# Recognition of a Helical Surface on LOB Domain-Containing Protein 22

A helical surface that mixes hydrocarbon side chains with amides and charges poses a chemical problem: a partner must cover the nonpolar groups without stranding the polar ones away from water. Here the surface belonged to the LOB domain of *Arabidopsis thaliana* LOB domain-containing protein 22, and the partner was a 69-residue minibinder. All structures and outcomes were computed predictions of the interface, untested by experiment.

Target sequence: QACAACKYQRRKCAPDCLLAPYFPHDRHRQFLNAHKLFGVSNITKIIKSLTPPEKDAAMHTIMFQSDARANDPVDGCYGIIKKLQYQIEYTRNELEIVLQQL

Starting binder: SGEARVREIKAELYVIFGRLDYLLDQLESRLNMLAFLRGGKFTPKEKKIMEKIEEIREELEKIKEEVKQ

Predicted structure:
């Protein structure tokens, strides 16, 4: 079957497709996330001349950033960081209260 | 006991510290890789995110020292 990228672009998926290893036919959502943030033609341009280990690293990064943005599209990874900062402050305040009661 | 509760809360904080350290390291590594793949320069938005990561690291280290006491 055509990979998610080739299916989206309405083209035949060759055996040597650059994107097929990263966006198999059942990863349509993951492909769309990457397409929205980077664009499929830009992704292809980025990875075209990379060695296989460099391709894997680049695609892992692209997919991580794309999925993070999709889960919090206004403030992607920053929203998760802010949540953890709030958890630290809450728990620090709890610690202070208990220490004052010793 | 109050001492047991202190240990429980510190254990919670150590877990959250580790999670934030890990996330900050992962984000920085990925921003560096994106910059490398785009010719070695951060976009203005990426540069602001990198600066914020460093600010958060500095504050986190101060909090870790407070909790260690």
């Amino acid at each position: 079957q055509a990979c998610a990228a080739c299916k989206y672009q309405r083209r035949k998926c060759a055996p040597d497709c650059l994107l097929a290893p990263y966006f198999p036919h059942d990863r349509h959502r993951q492909f769309l996330n990457a397409h929205k943030l980077f664009g499929v033609s830009n992704i292809t341009k980025i990875i075209k001349s990379l060695t296989p280990p460099e391709k894997d690293a680049a695609m892992h990064t692209i997919m991580f950033q794309s999925d993070a943005r999709a889960n919090d599209p206004v403030d992607g990874c920053y929203g998760i960081i802010k949540k953890l900062q709030y958890q630290i402050e809450y728990t620090r305040n709890e610690l202070e209260i208990v220490l004052q009661q010793l | 006991s109050g001492e047991a509760r202190v240990r429980e809360i510190k254990a919670e904080l150590y877990v959250i510290f580790g999670r934030l350290d890990y996330l900050l390291d992962q984000l920085e590594s990925r921003l560096n890789m994106l910059a490398f793949l785009r010719g070695g320069k951060f976009t203005p938005k990426e540069k602001k995110i990198m600066e914020k990561i460093e600010e958060i690291r500095e504050e986190l280290e101060k909090i870790k020292e407070e909790v260690k006491q």

Each mutant was compared with the parent sequence, meaning the best design up to that point. Substitutions always refer to the binder.

## The binder's two helices

The starting design had no reliable placement on the target, so its residues had no assignable contacts. The first mutant, Gly2Phe/Val6Leu/Leu23Thr in helix 1, scored about level with it and was not kept. Phe2 lay against target Gln101 and Leu102, Leu6 against target Leu95 and Leu99, and Thr23 against target Ile80 and Ile81, yet these contacts brought no advantage.

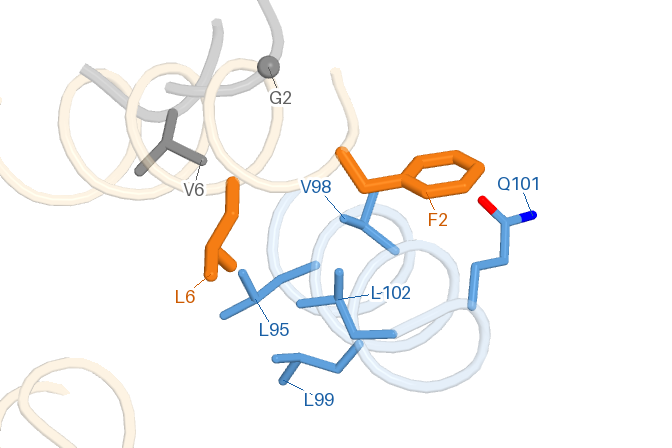
Val6Leu and Gly2Phe near target Leu95, Leu99, Gln101 and Leu102, with old side chains gray, new ones orange and target residues blue. The close-ups each come from a single predicted structure, whose polar contacts are dashed; the text follows the consensus of the predictions, so the two can differ.

Gly2Met/Ile9Met/Lys45Trp altered both helices of the same unplaced parent. It came out behind in the prediction. The mutant also lacked a dependable pose, leaving no contacts to explain the loss.

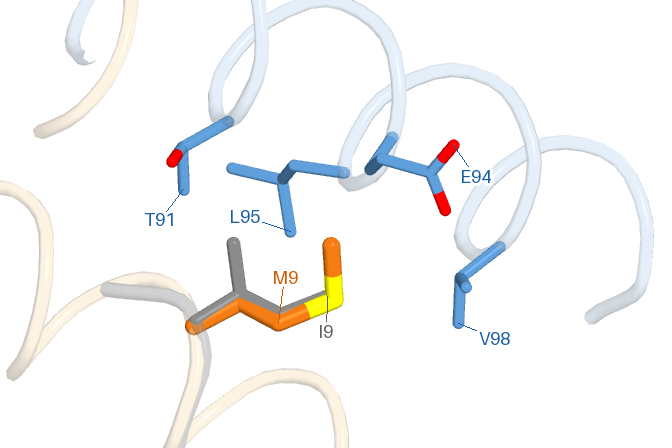
Ile9Met near target Thr91, Glu94, Leu95 and Val98, with the parent overlaid on the mutant's pose.

Arg30Val/Met50Ile/Ile63Thr changed one position in helix 1 and two in helix 2. The predicted effect was strongly positive, and this became the parent sequence. In the now defined complex, Val30 rested on target Phe38 and Gln65, Thr63 met target Arg92, and Ile50 had no consistent partner. Replacing a long cation with a compact nonpolar group plausibly suited the aromatic patch, although no substitution was tested alone.

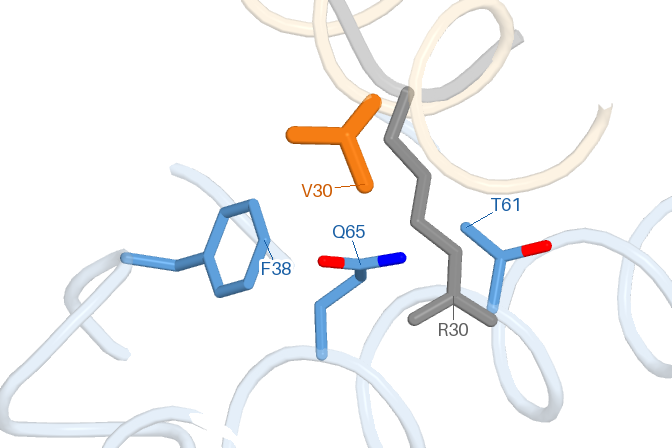
Arg30Val near target Phe38, Thr61 and Gln65, with the parent overlaid on the mutant's pose.

## The later turns of helix 1

Leu37Gln put an amide where leucine had touched target Asn42, Lys45 and Ile46. The mutant was inferior by the score. Gln37 instead contacted target Thr61 and hydrogen-bonded to target Gln65, while binder Met33 lost that threonine. The new bond probably did not repay the lost nonpolar packing.

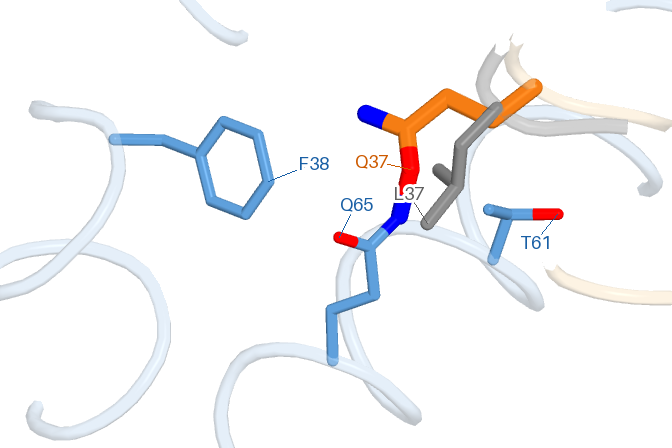
Leu37Gln near target Phe38, Thr61 and Gln65, with the parent superposed.

In Arg19Lys/Ser29Met/Val30Thr, the outgoing arginine had touched target Leu84, the serine had grazed target Thr61, and the valine had covered target Phe38 and Gln65. The predicted effect was neutral, and the parent stayed. Lys19 formed a salt bridge with target Glu94, Met29 found no lasting contact, and Thr30 moved to target Phe64 and Ile81. Gains and losses may have cancelled.

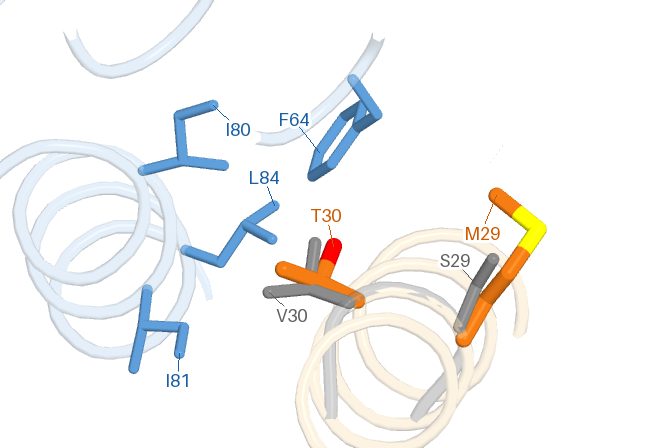
Val30Thr and Ser29Met with target Phe64, Ile80, Ile81 and Leu84, and the parent superposed.

## The face opposite target Ile88

Ile16Thr altered a side chain seated on target Leu84 and Ile88. This mutant scored far below the parent. Thr16 kept both neighbours, which suggested a problem of chemistry: threonine is branched like isoleucine, but offers less hydrocarbon and a hydroxyl that is costly to bury.

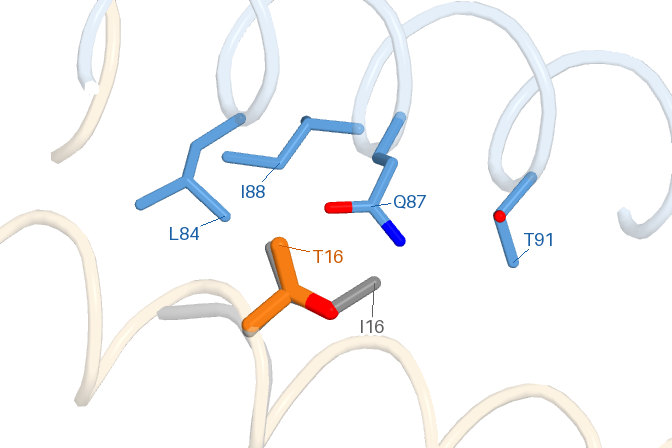
Ile16Thr beside target Leu84, Gln87, Ile88 and Thr91.

One turn earlier, Leu13Trp replaced a residue in contact with target Ile88 and Thr91. The result was expected to be a much weaker binder. The binder adopted a different pose, with Trp13 on target Cys77 and Ile81, presumably because the indole was too bulky for the original site.

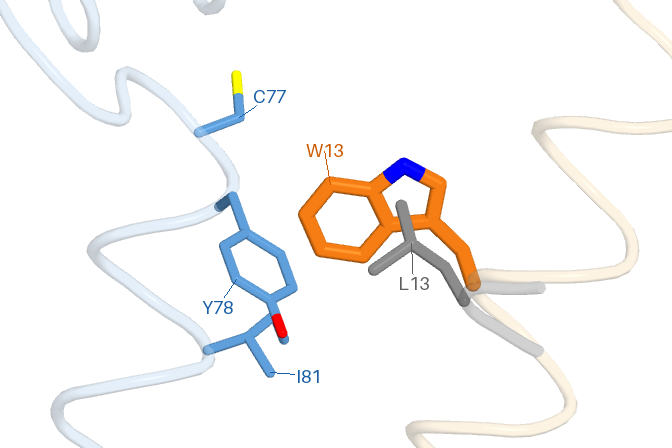
Leu13Trp near target Cys77, Tyr78 and Ile81, with the parent superposed.

Leu13Ser exchanged the same leucine for a small polar residue. It scored about the same as the parent and was not adopted. Ser13 only brushed target Leu95, Val98 and Leu99, while target Glu94 gained a salt bridge to binder Arg19 and was no longer close to binder Glu12. Better electrostatics may have offset the lost packing.

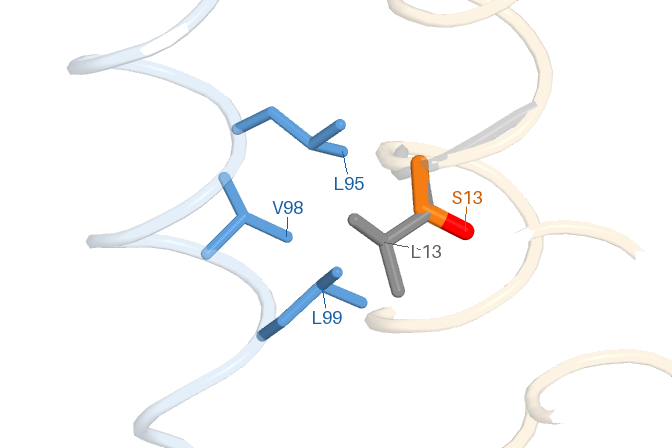
Leu13Ser near target Leu95, Val98 and Leu99, with the parent superposed.

## The patches around target Phe64 and Ile46

Leu23Val/Leu27Gln/Leu37Ala replaced three leucines. Leu23 had nestled among target Phe64, Cys77, Ile80, Ile81 and Leu84, Leu27 had skimmed target Gln65 and Ile81, and Leu37 had covered target Asn42, Lys45 and Ile46. The mutant came out even in the prediction and was set aside. Val23 retained target Phe64, Ile80 and Ile81, and Gln27 hydrogen-bonded to target Gln65, but Ala37 reached only target Lys45. Thinner packing may have balanced the polar gain.

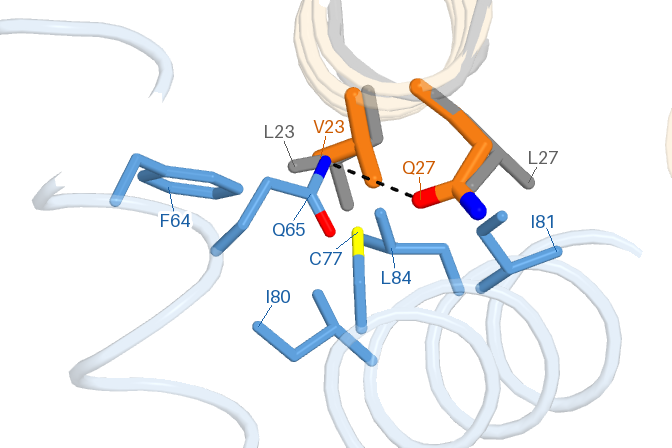
Leu23Val and Leu27Gln among target Phe64, Gln65, Cys77, Ile80 and Ile81.

Ala4Glu/Ile16Leu/Met33Gln changed an alanine with no regular partner, the isoleucine on target Leu84 and Ile88, and a methionine lodged among target Ile46, Ala58, Thr61 and Ile62. The predicted effect was strongly negative. Glu4 remained unengaged, Leu16 traded target Leu84 for Gln87, and Gln33 kept only target Ile46. Altered branching at 16 or an amide in the largely nonpolar pocket at 33 could each have been responsible.

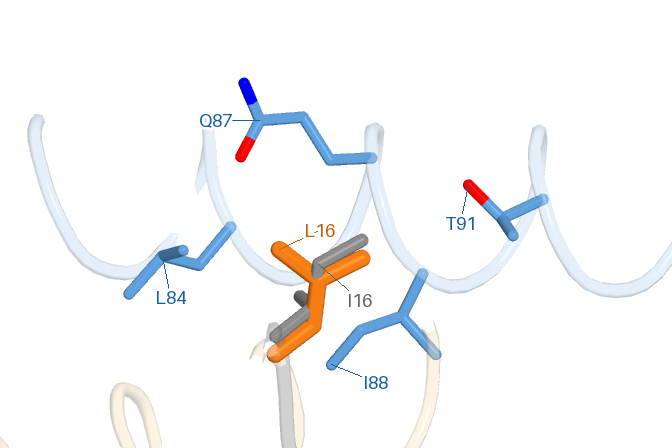
Ile16Leu beside target Leu84, Gln87, Ile88 and Thr91.

Leu23Val/Leu27Gln/Leu37Ile again replaced the leucines near target Phe64, Gln65 and Ile46. It scored slightly above the parent sequence and took its place. Val23 packed as in the alanine version, Gln27 bonded to target Gln65 and touched target Cys77, and Ile37 preserved contact with target Asn42, Lys45 and Ile46. The two versions differed only at 37, so fuller packing there probably supplied the small margin.

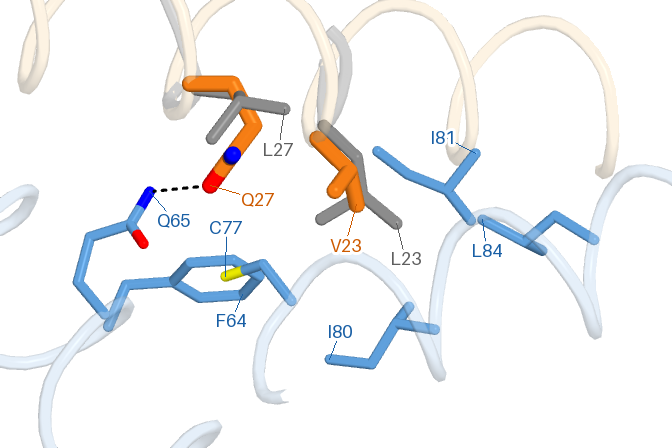
Leu23Val and Leu27Gln facing target Phe64, Gln65, Cys77, Ile81 and Leu84.

Met33Leu changed only the occupant of the pocket formed by target Ile46, Ala58, Thr61 and Ile62. It came out slightly ahead in the prediction and was carried forward. Leu33 kept these partners except Ile62, and binder Val30 gained target Thr61. Being less flexible than methionine, leucine may have paid less to settle there.

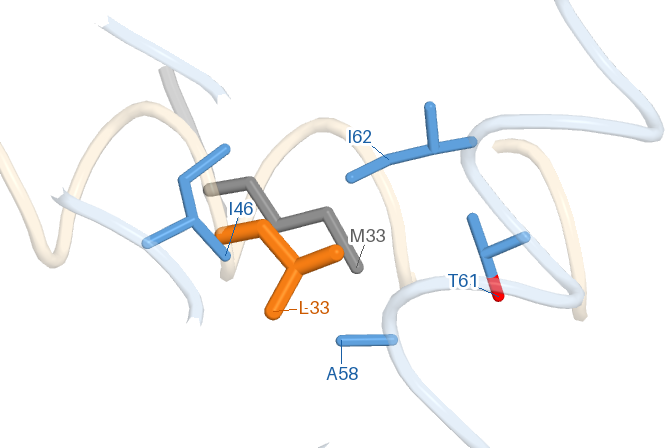
Met33Leu among target Ile46, Ala58, Thr61 and Ile62.

## Along the length of the interface

In Val6Leu/Leu13Asn/Gln26Lys, the valine had touched target Leu95, Val98 and Leu99, and the leucine target Ile88, Thr91 and Arg92. The glutamine had lain on target Phe64, with a hydrogen bond to target Thr61 and a backbone-mediated one to target Gln65. The mutant was far inferior by the score. Leu6 kept its neighbours and Asn13 bonded to target Thr91, but Lys26 lost the glutamine's hydrogen bonds, and binder Tyr22 lost its bond to target His60. Since serine had been tolerated at 13, this disrupted polar network was a likely, though unproven, cause.

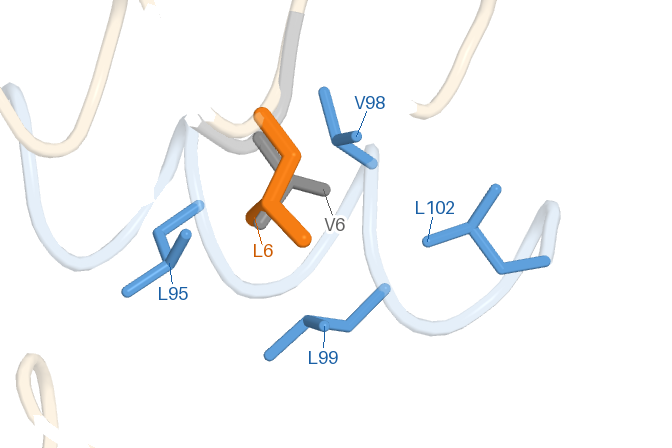
Val6Leu beside target Leu95, Val98, Leu99 and Leu102.

Leu33Phe placed a ring where leucine had met target Ile46, Ala58 and Thr61. This mutant was expected to be a weaker binder. Phe33 had the same partners, but binder Val30 lost target Thr61 and binder Ile37 lost target Lys45, as though the ring had propped the adjacent turns away.

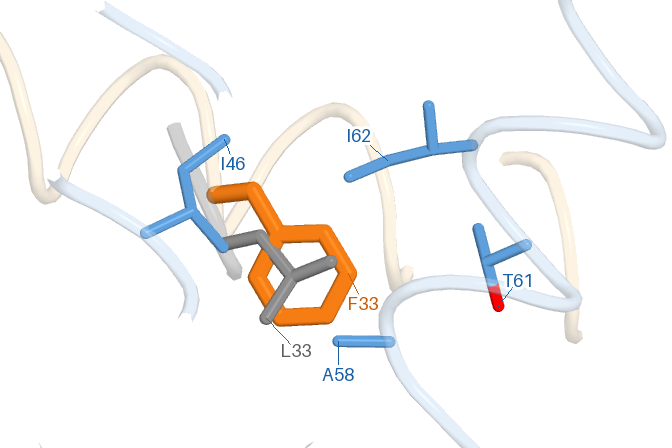
Leu33Phe among target Ile46, Ala58, Thr61 and Ile62.

On helix 2, Glu66Asp shortened the acid paired with target Arg92. The prediction hardly changed, and glutamate was retained. Asp66 maintained the salt bridge, so either chain length apparently sufficed.

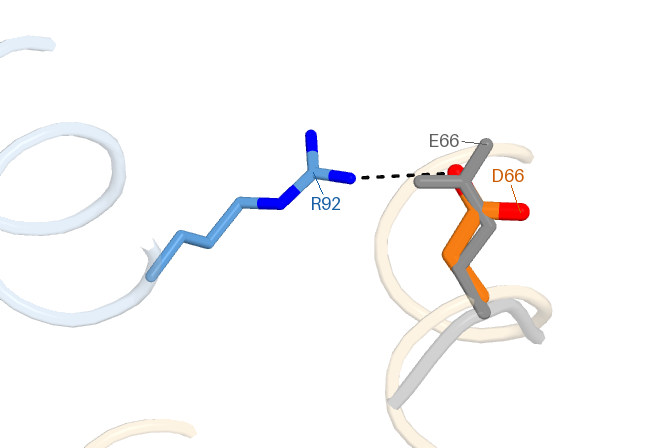
Glu66Asp opposite target Arg92.

Val6Ile/Arg19Gln/Ile37Ala altered the valine on target Leu95, Val98 and Leu99, the arginine on target Leu84, and the isoleucine on target Asn42, Lys45 and Ile46. It scored on a par with the parent, which was kept. Ile6 additionally reached target Leu102, Gln19 stayed on target Leu84, and Ala37 made only glancing contact with target Ile46. Packing gained at one end of the helix may have compensated for the other.

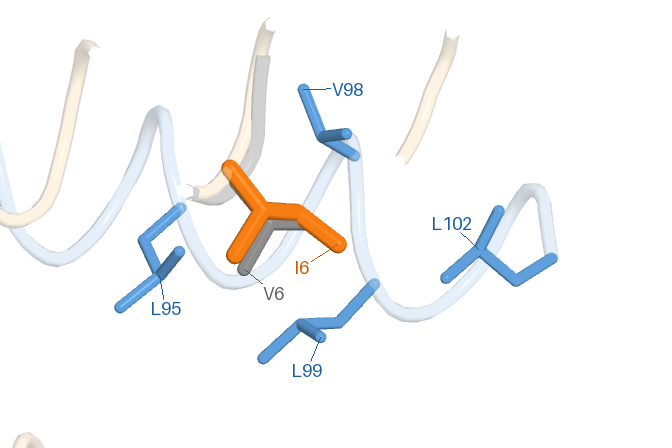
Val6Ile beside target Leu95, Val98, Leu99 and Leu102.

## The interface as a whole

The best design was the Met33Leu mutant, which differed from the start by Leu23Val/Leu27Gln/Arg30Val/Met33Leu/Leu37Ile/Met50Ile/Ile63Thr. It scored far above the starting design and had a confidently predicted interface.

Final binder: SGEARVREIKAELYVIFGRLDYVLDQQESVLNLLAFIRGGKFTPKEKKIIEKIEEIREELEKTKEEVKQ

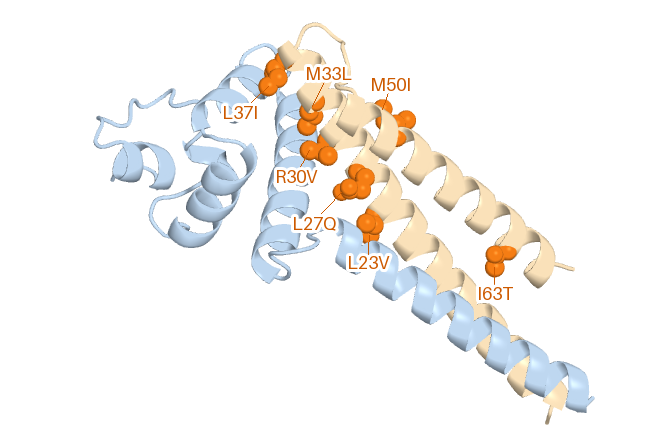
The final complex, with the target pale blue, the binder pale orange and side chains differing from the start as orange spheres.

The predictions favored a long aliphatic stripe on helix 1. Binder Val6 and Ile9 covered target Leu95 and Val98, binder Leu13 and Ile16 met target Ile88, and binder Leu20 and Val23 lay on target Ile81. Farther along, binder Val30 and Leu34 met target Phe38, and binder Leu33 and Ile37 met target Ile46. The clearest preferences were for isoleucine at 16 and a medium-sized nonpolar residue at 33. A compact residue at 30 accompanied the largest gain, while isoleucine at 37 had only a slight edge over alanine.

The favored polar groups had partners: binder Tyr22, Gln26 and Gln27 hydrogen-bonded to target His60, Thr61 and Gln65, respectively, and an acid at binder position 66 paired with target Arg92. Binder position 19 accepted lysine or glutamine in combined mutants. The predictions disfavored tryptophan at 13, threonine at 16, phenylalanine at 33 and glutamine at 37, and, less certainly, leucine at 16, lysine at 26 and glutamine at 33.